An antibody Fv against a DUF3805 domain-containing protein

The binder covers a surface of loops, short helical segments and portions of strand on a DUF3805 domain-containing protein from Mesorhizobium. Aspartates and glutamates are plentiful there, interspersed with small and nonpolar residues.

The target sequence, which may be one domain of the protein, is: MIVQFHGITFDAPIGWEDVTDDLPGRSPPTLAKASDAGGALQFSIAKYRSGEKPNANFEALRSFMTEFCRNNFIDVERIFTTEFGDVMCVGVSSQTTDQTFSAWYLSDGSDFAFVTYLAQGDEYDLIDEELGEAREIISSISFG

The starting design is an antibody Fv: VH: QVQLQESGPGLVKPSETLSLTCTVSGFSASTNDVHWVRQAPGKGLEWLGVIRSKGRTRYNTPFTSRLTISVDTSKNQFSLKLSSVTAADTAVYYCARRRIHFFEHWGQGTLVTVSS VL: EIVLTQSPDFQSVTPKEKVTITCRASQSVNLQLHWYQQKPDQSPKLLIKHVEKLASGIPSRFSGSGSGTDFTLTINSLEAEDAATYYCQQSYRSPYTFGQGTKLEIK

Computed backbone of the complex, before any changes:
């Protein structure tokens, strides 16, 4: 299903809902599945409107992700790059005993999104299935 | 309108199996998980477990050998079976729909008494 | 398993007064703590989600606060209809657990 969400567009699998209003104020835009895997996607979206045009490229996105990984003690060797049509993507994934985490920096050159997936607990098969659906969402993001 | 409704026998003999049904409307059992929670008379709430649409279950530790939770997505129905019951299993049994970690919608509950 | 301990177990309260109920977790649950109200012969009703966010239709005299292991439910200016049992619940780690409950009665 095509979803308009805080200035971006994506194709969401059945069961994913905007749950931002269920969270404490100041929570970022949040998308979650109603299933008991317990993970959520959180979004930070920056749209170009005026002023100096961003010069987004893979090098810039990788630099942002590298800084993020260092600040969060994530191995930078886990960083990968890919693209989805005209959307550049730099991502990382990490799993500990109690936490599963993925992050993505995305840009079409002018607009940016930083998206995180975070799930607590050790039900890895359920979490990995939910994360697979989250990756489908990420691969369909358009800044249009 | 989201609704959950528990049903089943109100009296079960010791050593037998307690069997309950939760019929839901206003959401799909194929894309939502429903949890079971019970409350013994005059006592607090106890989480029993959950089943997901693909048949995977998670049970609270004391119940792993006796509890079976199932779903029929075509009927929007969840079922609970608890085997080898004793008087300690006398309780009001609830089904509840979870939304991002909290139980927003609850059924009315059904009392099951375990007695000879 | 994460144990939630509420205080007090029981309180008799005069209308219009402020009521404070505490919930202590045996380990951190971050912000994944929720409060329910249960009146006699009724299902639990969601009151507060994620520590401080009021559920739909809940009066503003209810508020929640805390983080980590120590949480508080506050009722400012108690109404007669607030006579009920109150439960905290953690969703940080399975199995999900509830506090033992705090029963409020009106004097």
């Amino acid at each position: 299903m095509i979803v308009q969400f805080h200035g971006i567009t994506f194709d969401a699998p059945i069961g994913w809902e905007d749950v931002t209003d269920d969270l404490p104020g100041r929570s970022p835009p949040t998308l979650a599945k109603a299933s008991d895997a317990g993970g959520a996607l959180q979004f930070s979206i920056a749209k170009y409107r005026s002023g100096e045009k961003p010069n987004a490229n893979f090098e810039a996105l990788r630099s942002f992700m590298t800084e993020f990984c260092r600040n969060n003690f994530i191995d930078v060797e886990r960083i990968f790059t890919t693209e989805f049509g005209d959307v550049m993507c730099v991502g990382v994934s990490s799993q500990t005993t109690d936490q599963t985490f993925s992050a993505w920096y995305l840009s079409d050159g002018s607009d940016f999104a930083f998206v995180t997936y975070l799930a607590q607990g050790d039900e890895y098969d359920l979490i990995d299935e939910e994360l697979g659906e989250a990756r489908e969402i990420i691969s369909s993001i358009s800044f249009g | 309108q989201v609704q959950l409704q528990e049903s089943g026998p109100g009296l079960v003999k010791p050593s037998e199996t307690l069997s309950l049904t939760c019929t839901v409307s206003g959401f799909s059992a194929s894309t939502n998980d429903v949890h079971w929670v019970r409350q013994a008379p005059g006592k607090g709430l106890e989480w029993l477990g959950v089943i997901r649409s693909k048949g995977r279950t998670r049970y609270n530790t004391p119940f792993t050998s006796r509890l079976t939770i199932s779903v029929d997505t075509s009927k929007n129905q969840f079922s609970l079976k608890l085997s080898s019951v004793t008087a300690a299993d006398t309780a009001v049994y609830y089904c509840a729909r979870r939304r991002i970690h909290f139980f927003e919608h609850w059924g009315q509950g059904t009392l099951v008494t375990v007695s000879s | 398993e994460i144990v939630l301990t509420q205080s007090p177990d029981f309180q008799s309260v005069t209308p219009k007064e402020k009521v404070t109920i505490t919930c202590r977790a045996s380990q951190s649950v971050n912000l994944q703590l929720h409060w329910y109200q249960q009146k006699p012969d009724q299902s639990p009703k969601l009151l507060i989600k994620h520590v401080e966010k009021l559920a739909s239709g809940i009066p503003s005299r209810f508020s929640g606060s805390g983080s980590g292991t120590d949480f508080t439910l506050t009722i400012n200016s108690l109404e007669a209809e607030d006579a009920a049992t109150y439960y905290c619940q953690q969703s940080y780690r399975s199995p999900y657990t509830f506090g033992q409950g705090t029963k409020l009665e009106i004097k």

All structures and effects described here are computed predictions, assessed at the interface, and none is measured. Numbering is sequential along each chain and follows no antibody scheme. Binder residues are labelled heavy or light, and residues without either label belong to the target. Each mutant is built on, and compared with, the best design so far, called the template.

Heavy R99->L changes a CDR-H3 arginine that forms salt bridges with target E17 and D22. For this mutant, the predicted strength of binding shrinks sharply. The complex cannot be modelled with confidence, so the contacts of the leucine are unknown. A neutral side chain cannot pair with either carboxylate, which probably accounts for the loss.

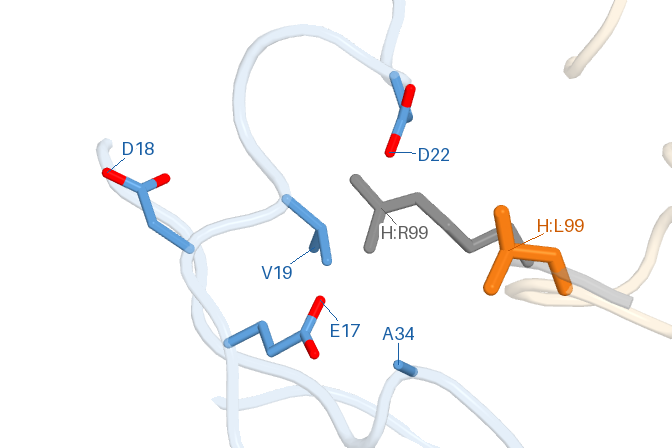
Heavy R99->L near target E17 and D22, with the old side chain in gray, the new one in orange and target residues in blue. In every panel, a dashed line is a polar contact in that particular model; the text goes by what most predictions agree on, which may be fewer bonds.

Heavy R56->H/light E52->I alters a CDR-H2 arginine that only grazes target D125 and L126, and a CDR-L2 glutamate that rests against P24. When the pair is introduced, the predicted complex is much weaker. No reliable binding geometry emerges, and the modest original contacts do not reveal which mutation is responsible.

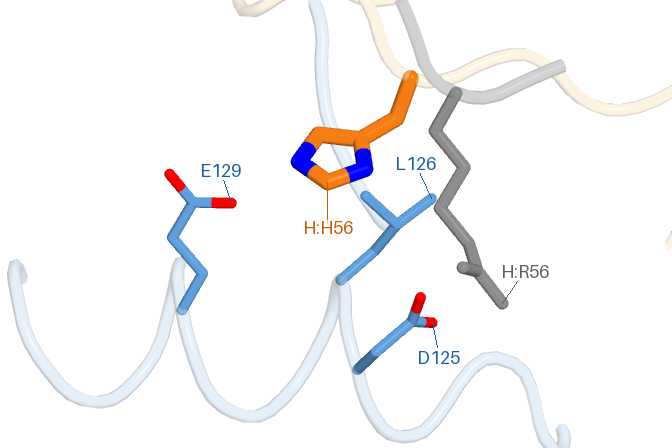
Heavy R56->H beside target D125, L126 and E129.

In heavy H35->Y/heavy K54->H, the original CDR-H1 histidine has no consistent target contact, while the CDR-H2 lysine lies against target E129 and forms a salt bridge with it. Binding to the target drops, according to the model. The tyrosine hydrogen-bonds to D36, but the new histidine scarcely reaches E129, and heavy R52 loses its salt bridge with E123. The lost ion pairs may outweigh the added bond, although the two mutations cannot be judged separately.

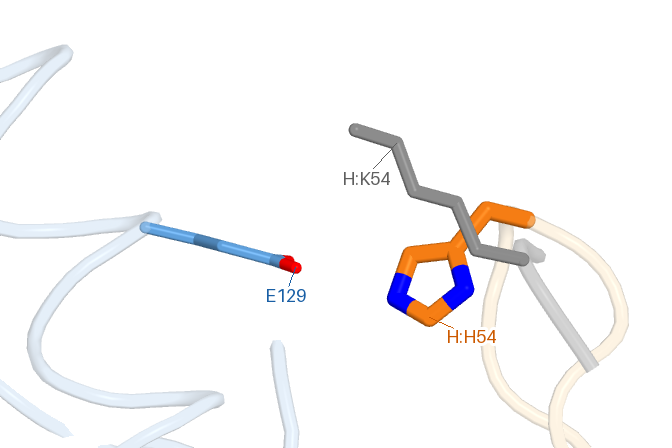
Heavy K54->H beside target E129.

Light K53->A shortens a CDR-L2 lysine that donates a hydrogen bond to the backbone of target D21. With alanine in place, the binder is predicted to underperform the template. Its placement on the target is uncertain, but a methyl group has neither the reach nor the donor for that bond, which suggests that this position needs a long polar side chain.

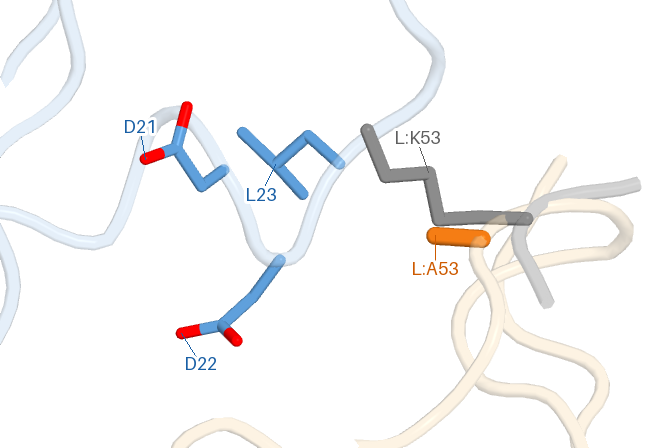
Light K53->A with target D21, D22 and L23.

Heavy F102->R replaces a CDR-H3 ring that lies against target D22. For this mutant, the computed strength of binding shrinks. The arginine keeps the contact and adds a salt bridge to D22, but heavy E104 now sits close to the same carboxylate. Repulsion between the two acids may offset the new pair, and D22, already served by heavy R99 and light K49, may have little use for another cation.

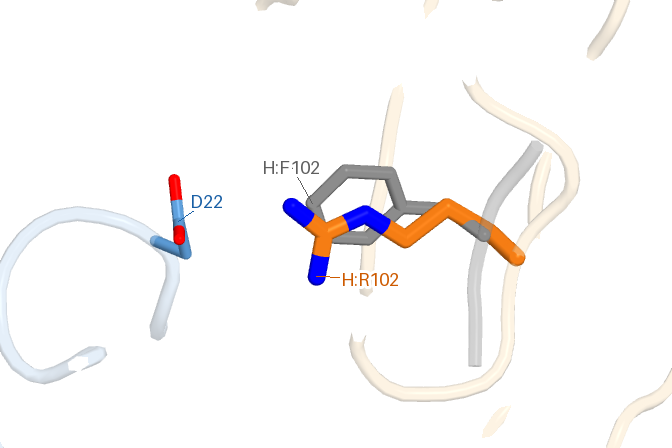
Heavy F102->R next to target D22.

Light K49->P falls in the framework, at a lysine that both touches target D22 and pairs with its charge. When proline is introduced, the modelled complex is weaker. The proline makes no lasting target contact, and heavy F102 also parts from D22. Light K53 moves against D22 and heavy D33 gains a backbone hydrogen bond to S35, but these apparently do not replace the salt bridge.

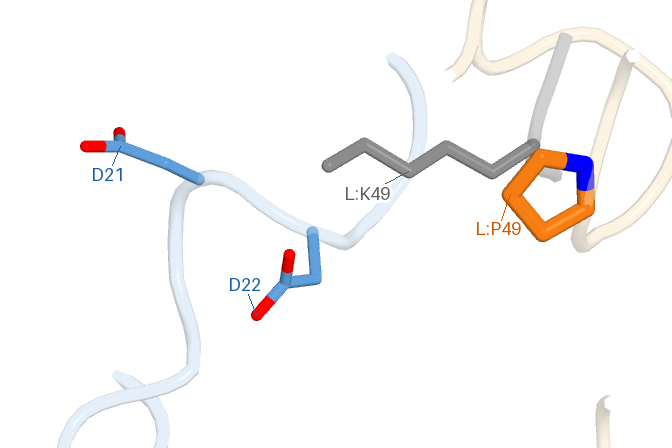
Light K49->P with target D21 and D22.

Heavy R52->L changes a CDR-H2 arginine that hydrogen-bonds to the backbone of target D36, pairs with E123 and leans on L126. In the model, binding to the target drops. Leucine retains only the contact with L126. It can imitate the aliphatic stem of arginine, so the loss probably reflects the polar interactions of the guanidinium group.

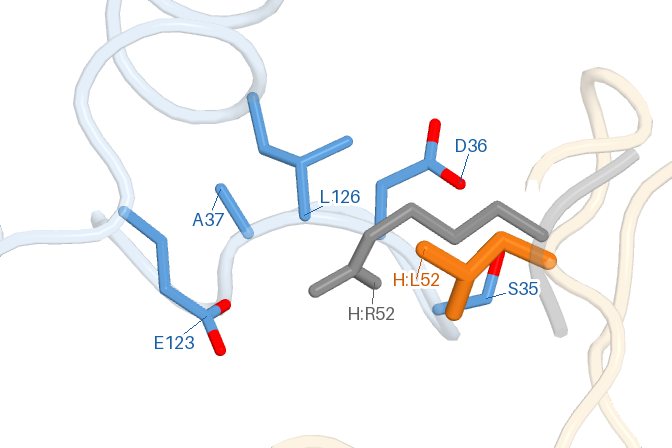
Heavy R52->L among target D36, E123 and L126.

Heavy D33->N exchanges an acid for its amide in CDR-H1, where the aspartate rests against target S35. With asparagine in place, the binder is predicted to outperform the template, and this mutant becomes the new template. The asparagine makes a backbone hydrogen bond to S35 and both touches and hydrogen-bonds to D36. Nearby, heavy H35 bonds to D36, heavy S53 bonds to E129, and heavy R52 pairs with D125. Removing a negative charge without changing size plausibly lets the loop settle against D36, which an aspartate would repel.

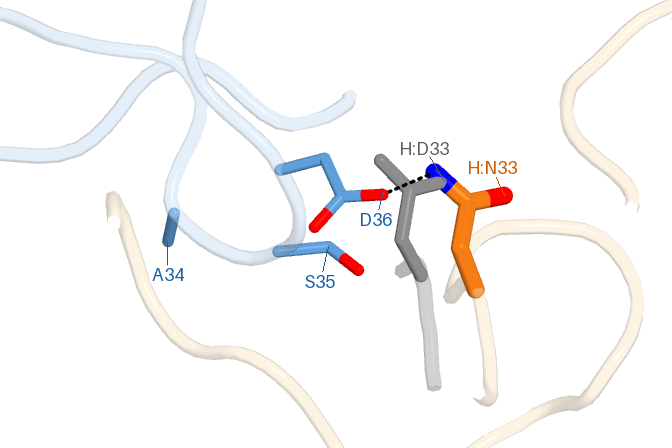
Heavy D33->N with target A34, S35 and D36.

Light R93->H alters a CDR-L3 arginine that, in this template, forms salt bridges with target D98 and D122 and lies against the latter. For this mutant, the predicted strength of binding persists at about the same level, and the template is kept. The histidine touches G121, while heavy R58 gains a hydrogen bond to the backbone of D122. Either these contacts compensate, or the original salt bridges contribute little.

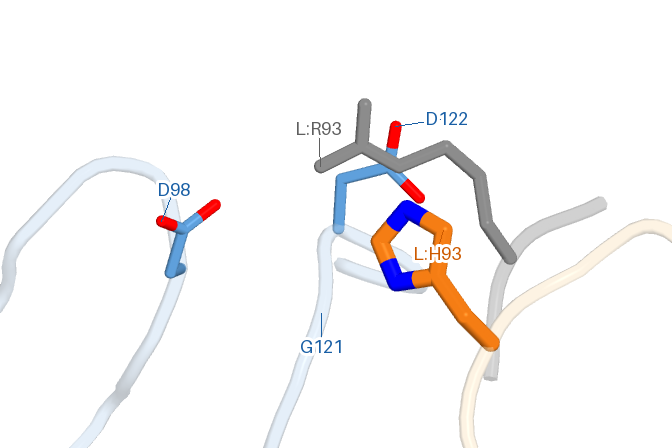
Light R93->H near target D98, G121 and D122.

Heavy R52->I/heavy F102->K replaces the CDR-H2 arginine, now paired with target D36, E123 and D125 and touching L126, together with the CDR-H3 phenylalanine, now only brushing D22. When both are introduced, the computed complex is much weaker. The isoleucine has no stable hold on the target, and heavy I100 loses its backbone bond with A37. The lysine pairs with D22, but heavy E104 again approaches that acid and light K49 no longer rests against it. Both mutations echo unfavorable single changes at these positions, so both may contribute.

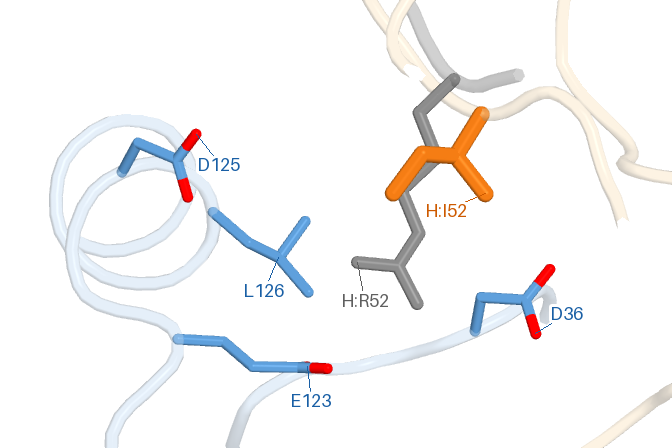
Heavy R52->I among target D36, E123, D125 and L126.

Heavy I100->F enlarges a CDR-H3 residue that contacts target V19 and D22 and makes backbone-to-backbone hydrogen bonds with A34, S35 and A37. Binding to the target rises, according to the model, and the mutation is carried forward. The phenylalanine keeps V19 and D22 and also reaches L23, A32, A37 and A40, while the backbone bonds with A34 and A37 survive. Light L31 comes to rest on P24 and light S94 on E123. The ring appears to fill a nonpolar patch that isoleucine only partly covers.

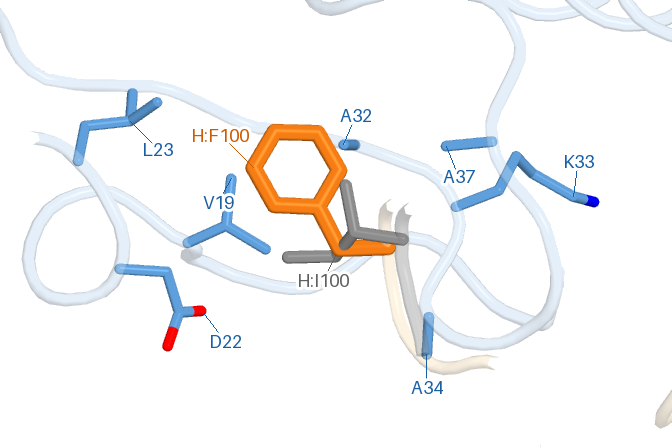
Heavy I100->F with target V19, D22, L23, A32, A34 and A37.

Heavy R98->G removes the side chain of a CDR-H3 arginine that engages target D36 through close contact, a salt bridge and a bond between backbones. With glycine in place, the binder is predicted to fall far short of the template. The glycine makes no steady contact, the Fv shifts on the target, and heavy N32 and heavy N33 let go of S35 and D36 respectively. New polar contacts from CDR-H2 do not make up the difference. The arginine probably anchors the heavy chain on this target loop, and the flexibility of glycine may further loosen CDR-H3.

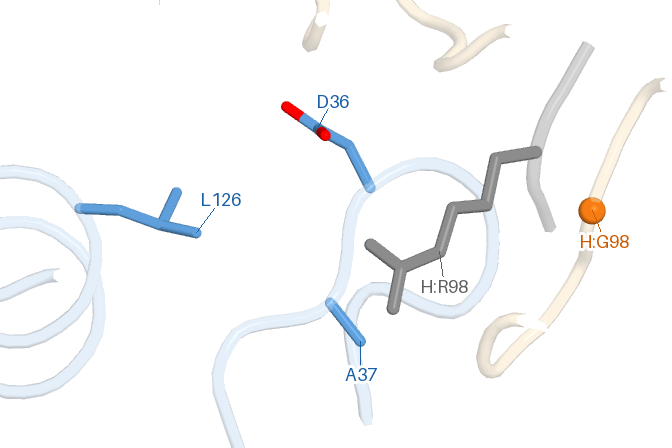
Heavy R98->G near target D36, A37 and L126.

Heavy F103->L/light K53->R combines a CDR-H3 position that has no regular target contact with the CDR-L2 lysine, here lying against target D21 and D22. For this mutant, the predicted strength of binding grows, and both mutations enter the template. The leucine likewise stays clear of the target, whereas the arginine lies along D21, D22 and L23 and hydrogen-bonds to the backbones of D21 and L23. Heavy R52 gains bonds to the backbones of D36 and A37 but gives up D125, and heavy H35 loses its bond to D36. The extra donors of arginine offer the more visible explanation, though an indirect effect of the leucine cannot be excluded.

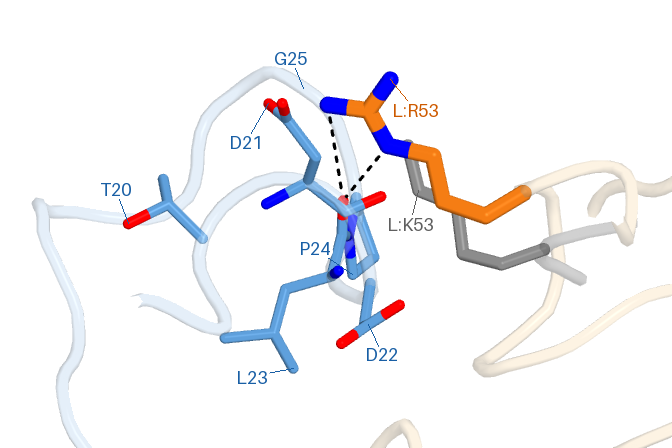
Light K53->R alongside target D21, D22 and L23.

Heavy R58->Y/heavy R99->V replaces a CDR-H2 arginine paired with target D122 and the CDR-H3 arginine that bridges E17 and D22 and touches A34. When the two are introduced, the modelled complex is weaker. The tyrosine rests on E123, the valine hardly reaches A34, and heavy R98 loses its salt bridge with D36. Lost charge pairing is the likely cause, in keeping with heavy R99->L, but the share of each mutation is unresolved.

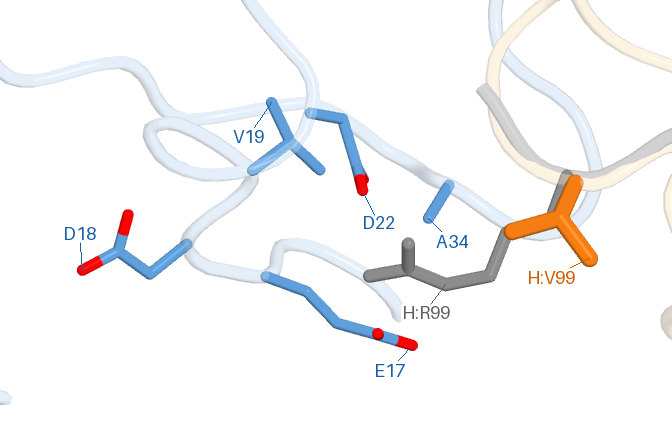
Heavy R99->V near target E17, D22 and A34.

Heavy N33->D/light L31->Q changes the CDR-H1 asparagine that hydrogen-bonds to target D36 and the backbone of S35, along with a CDR-L1 leucine lying on P24. In the model, binding to the target drops steeply. The glutamine still touches P24, but the aspartate bonds only to S35. Heavy T31 loses its backbone bond to S35, heavy S53 its backbone bond to D36, and heavy R52 its salt bridge with D36. Renewed repulsion at D36 would agree with the earlier single mutation in the opposite direction, although the glutamine may add to the loss.

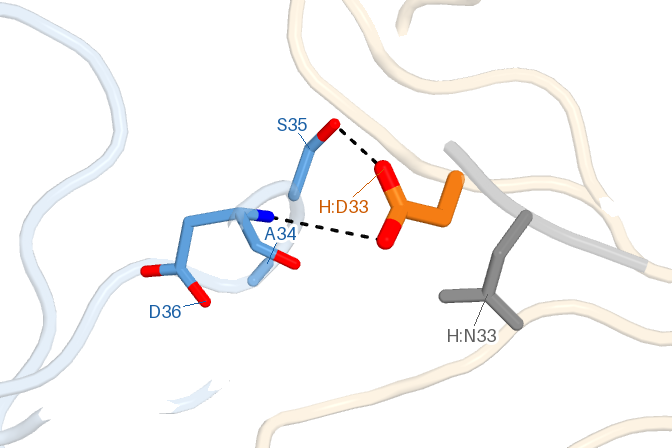
Heavy N33->D with target A34, S35 and D36.

The highest-ranked design of the series carries heavy D33->N/heavy I100->F/heavy F103->L/light K53->R. It is predicted to bind far better than the starting design, and its interface is modelled with confidence.

Its sequence is: VH: QVQLQESGPGLVKPSETLSLTCTVSGFSASTNNVHWVRQAPGKGLEWLGVIRSKGRTRYNTPFTSRLTISVDTSKNQFSLKLSSVTAADTAVYYCARRRFHFLEHWGQGTLVTVSS VL: EIVLTQSPDFQSVTPKEKVTITCRASQSVNLQLHWYQQKPDQSPKLLIKHVERLASGIPSRFSGSGSGTDFTLTINSLEAEDAATYYCQQSYRSPYTFGQGTKLEIK

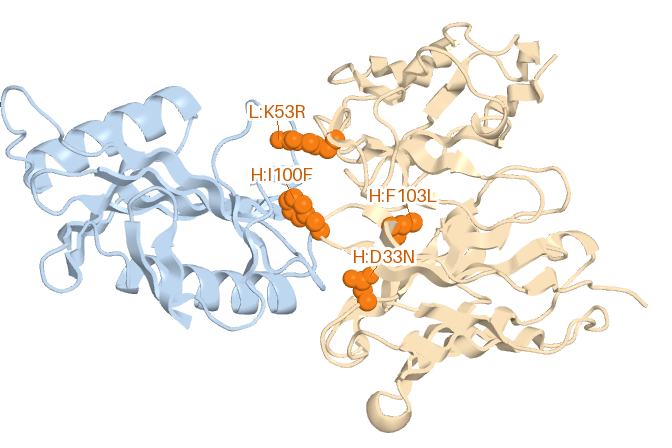
The whole final complex, with the target in pale blue, the binder in pale orange and the side chains that differ from the start as orange spheres.

The predictions favor a binder that meets this acidic surface with well-placed basic side chains and covers its nonpolar patch with an aromatic ring. Around target D36, they favor arginine at heavy 98 and at heavy 52, the latter also reaching E123, with a neutral hydrogen-bonding asparagine at heavy 33. Around target D22, they favor lysine at light 49 and arginine at heavy 99, which also pairs with E17. Light 53 is best served by a long donor that reaches the target backbone, with arginine favored when accompanied by leucine at heavy 103. Phenylalanine at heavy 100 suits the patch formed by target V19, L23, A32 and A40, while light 93 accepts histidine about as well as arginine.

The predictions disfavor an acid at heavy 33 and short or nonpolar replacements for the basic residues at heavy 52, 98 and 99 and light 49 and 53. Nor do they reward positive charge everywhere: at heavy 102, beside a target aspartate that already has basic partners, they favor keeping phenylalanine over adding another salt bridge.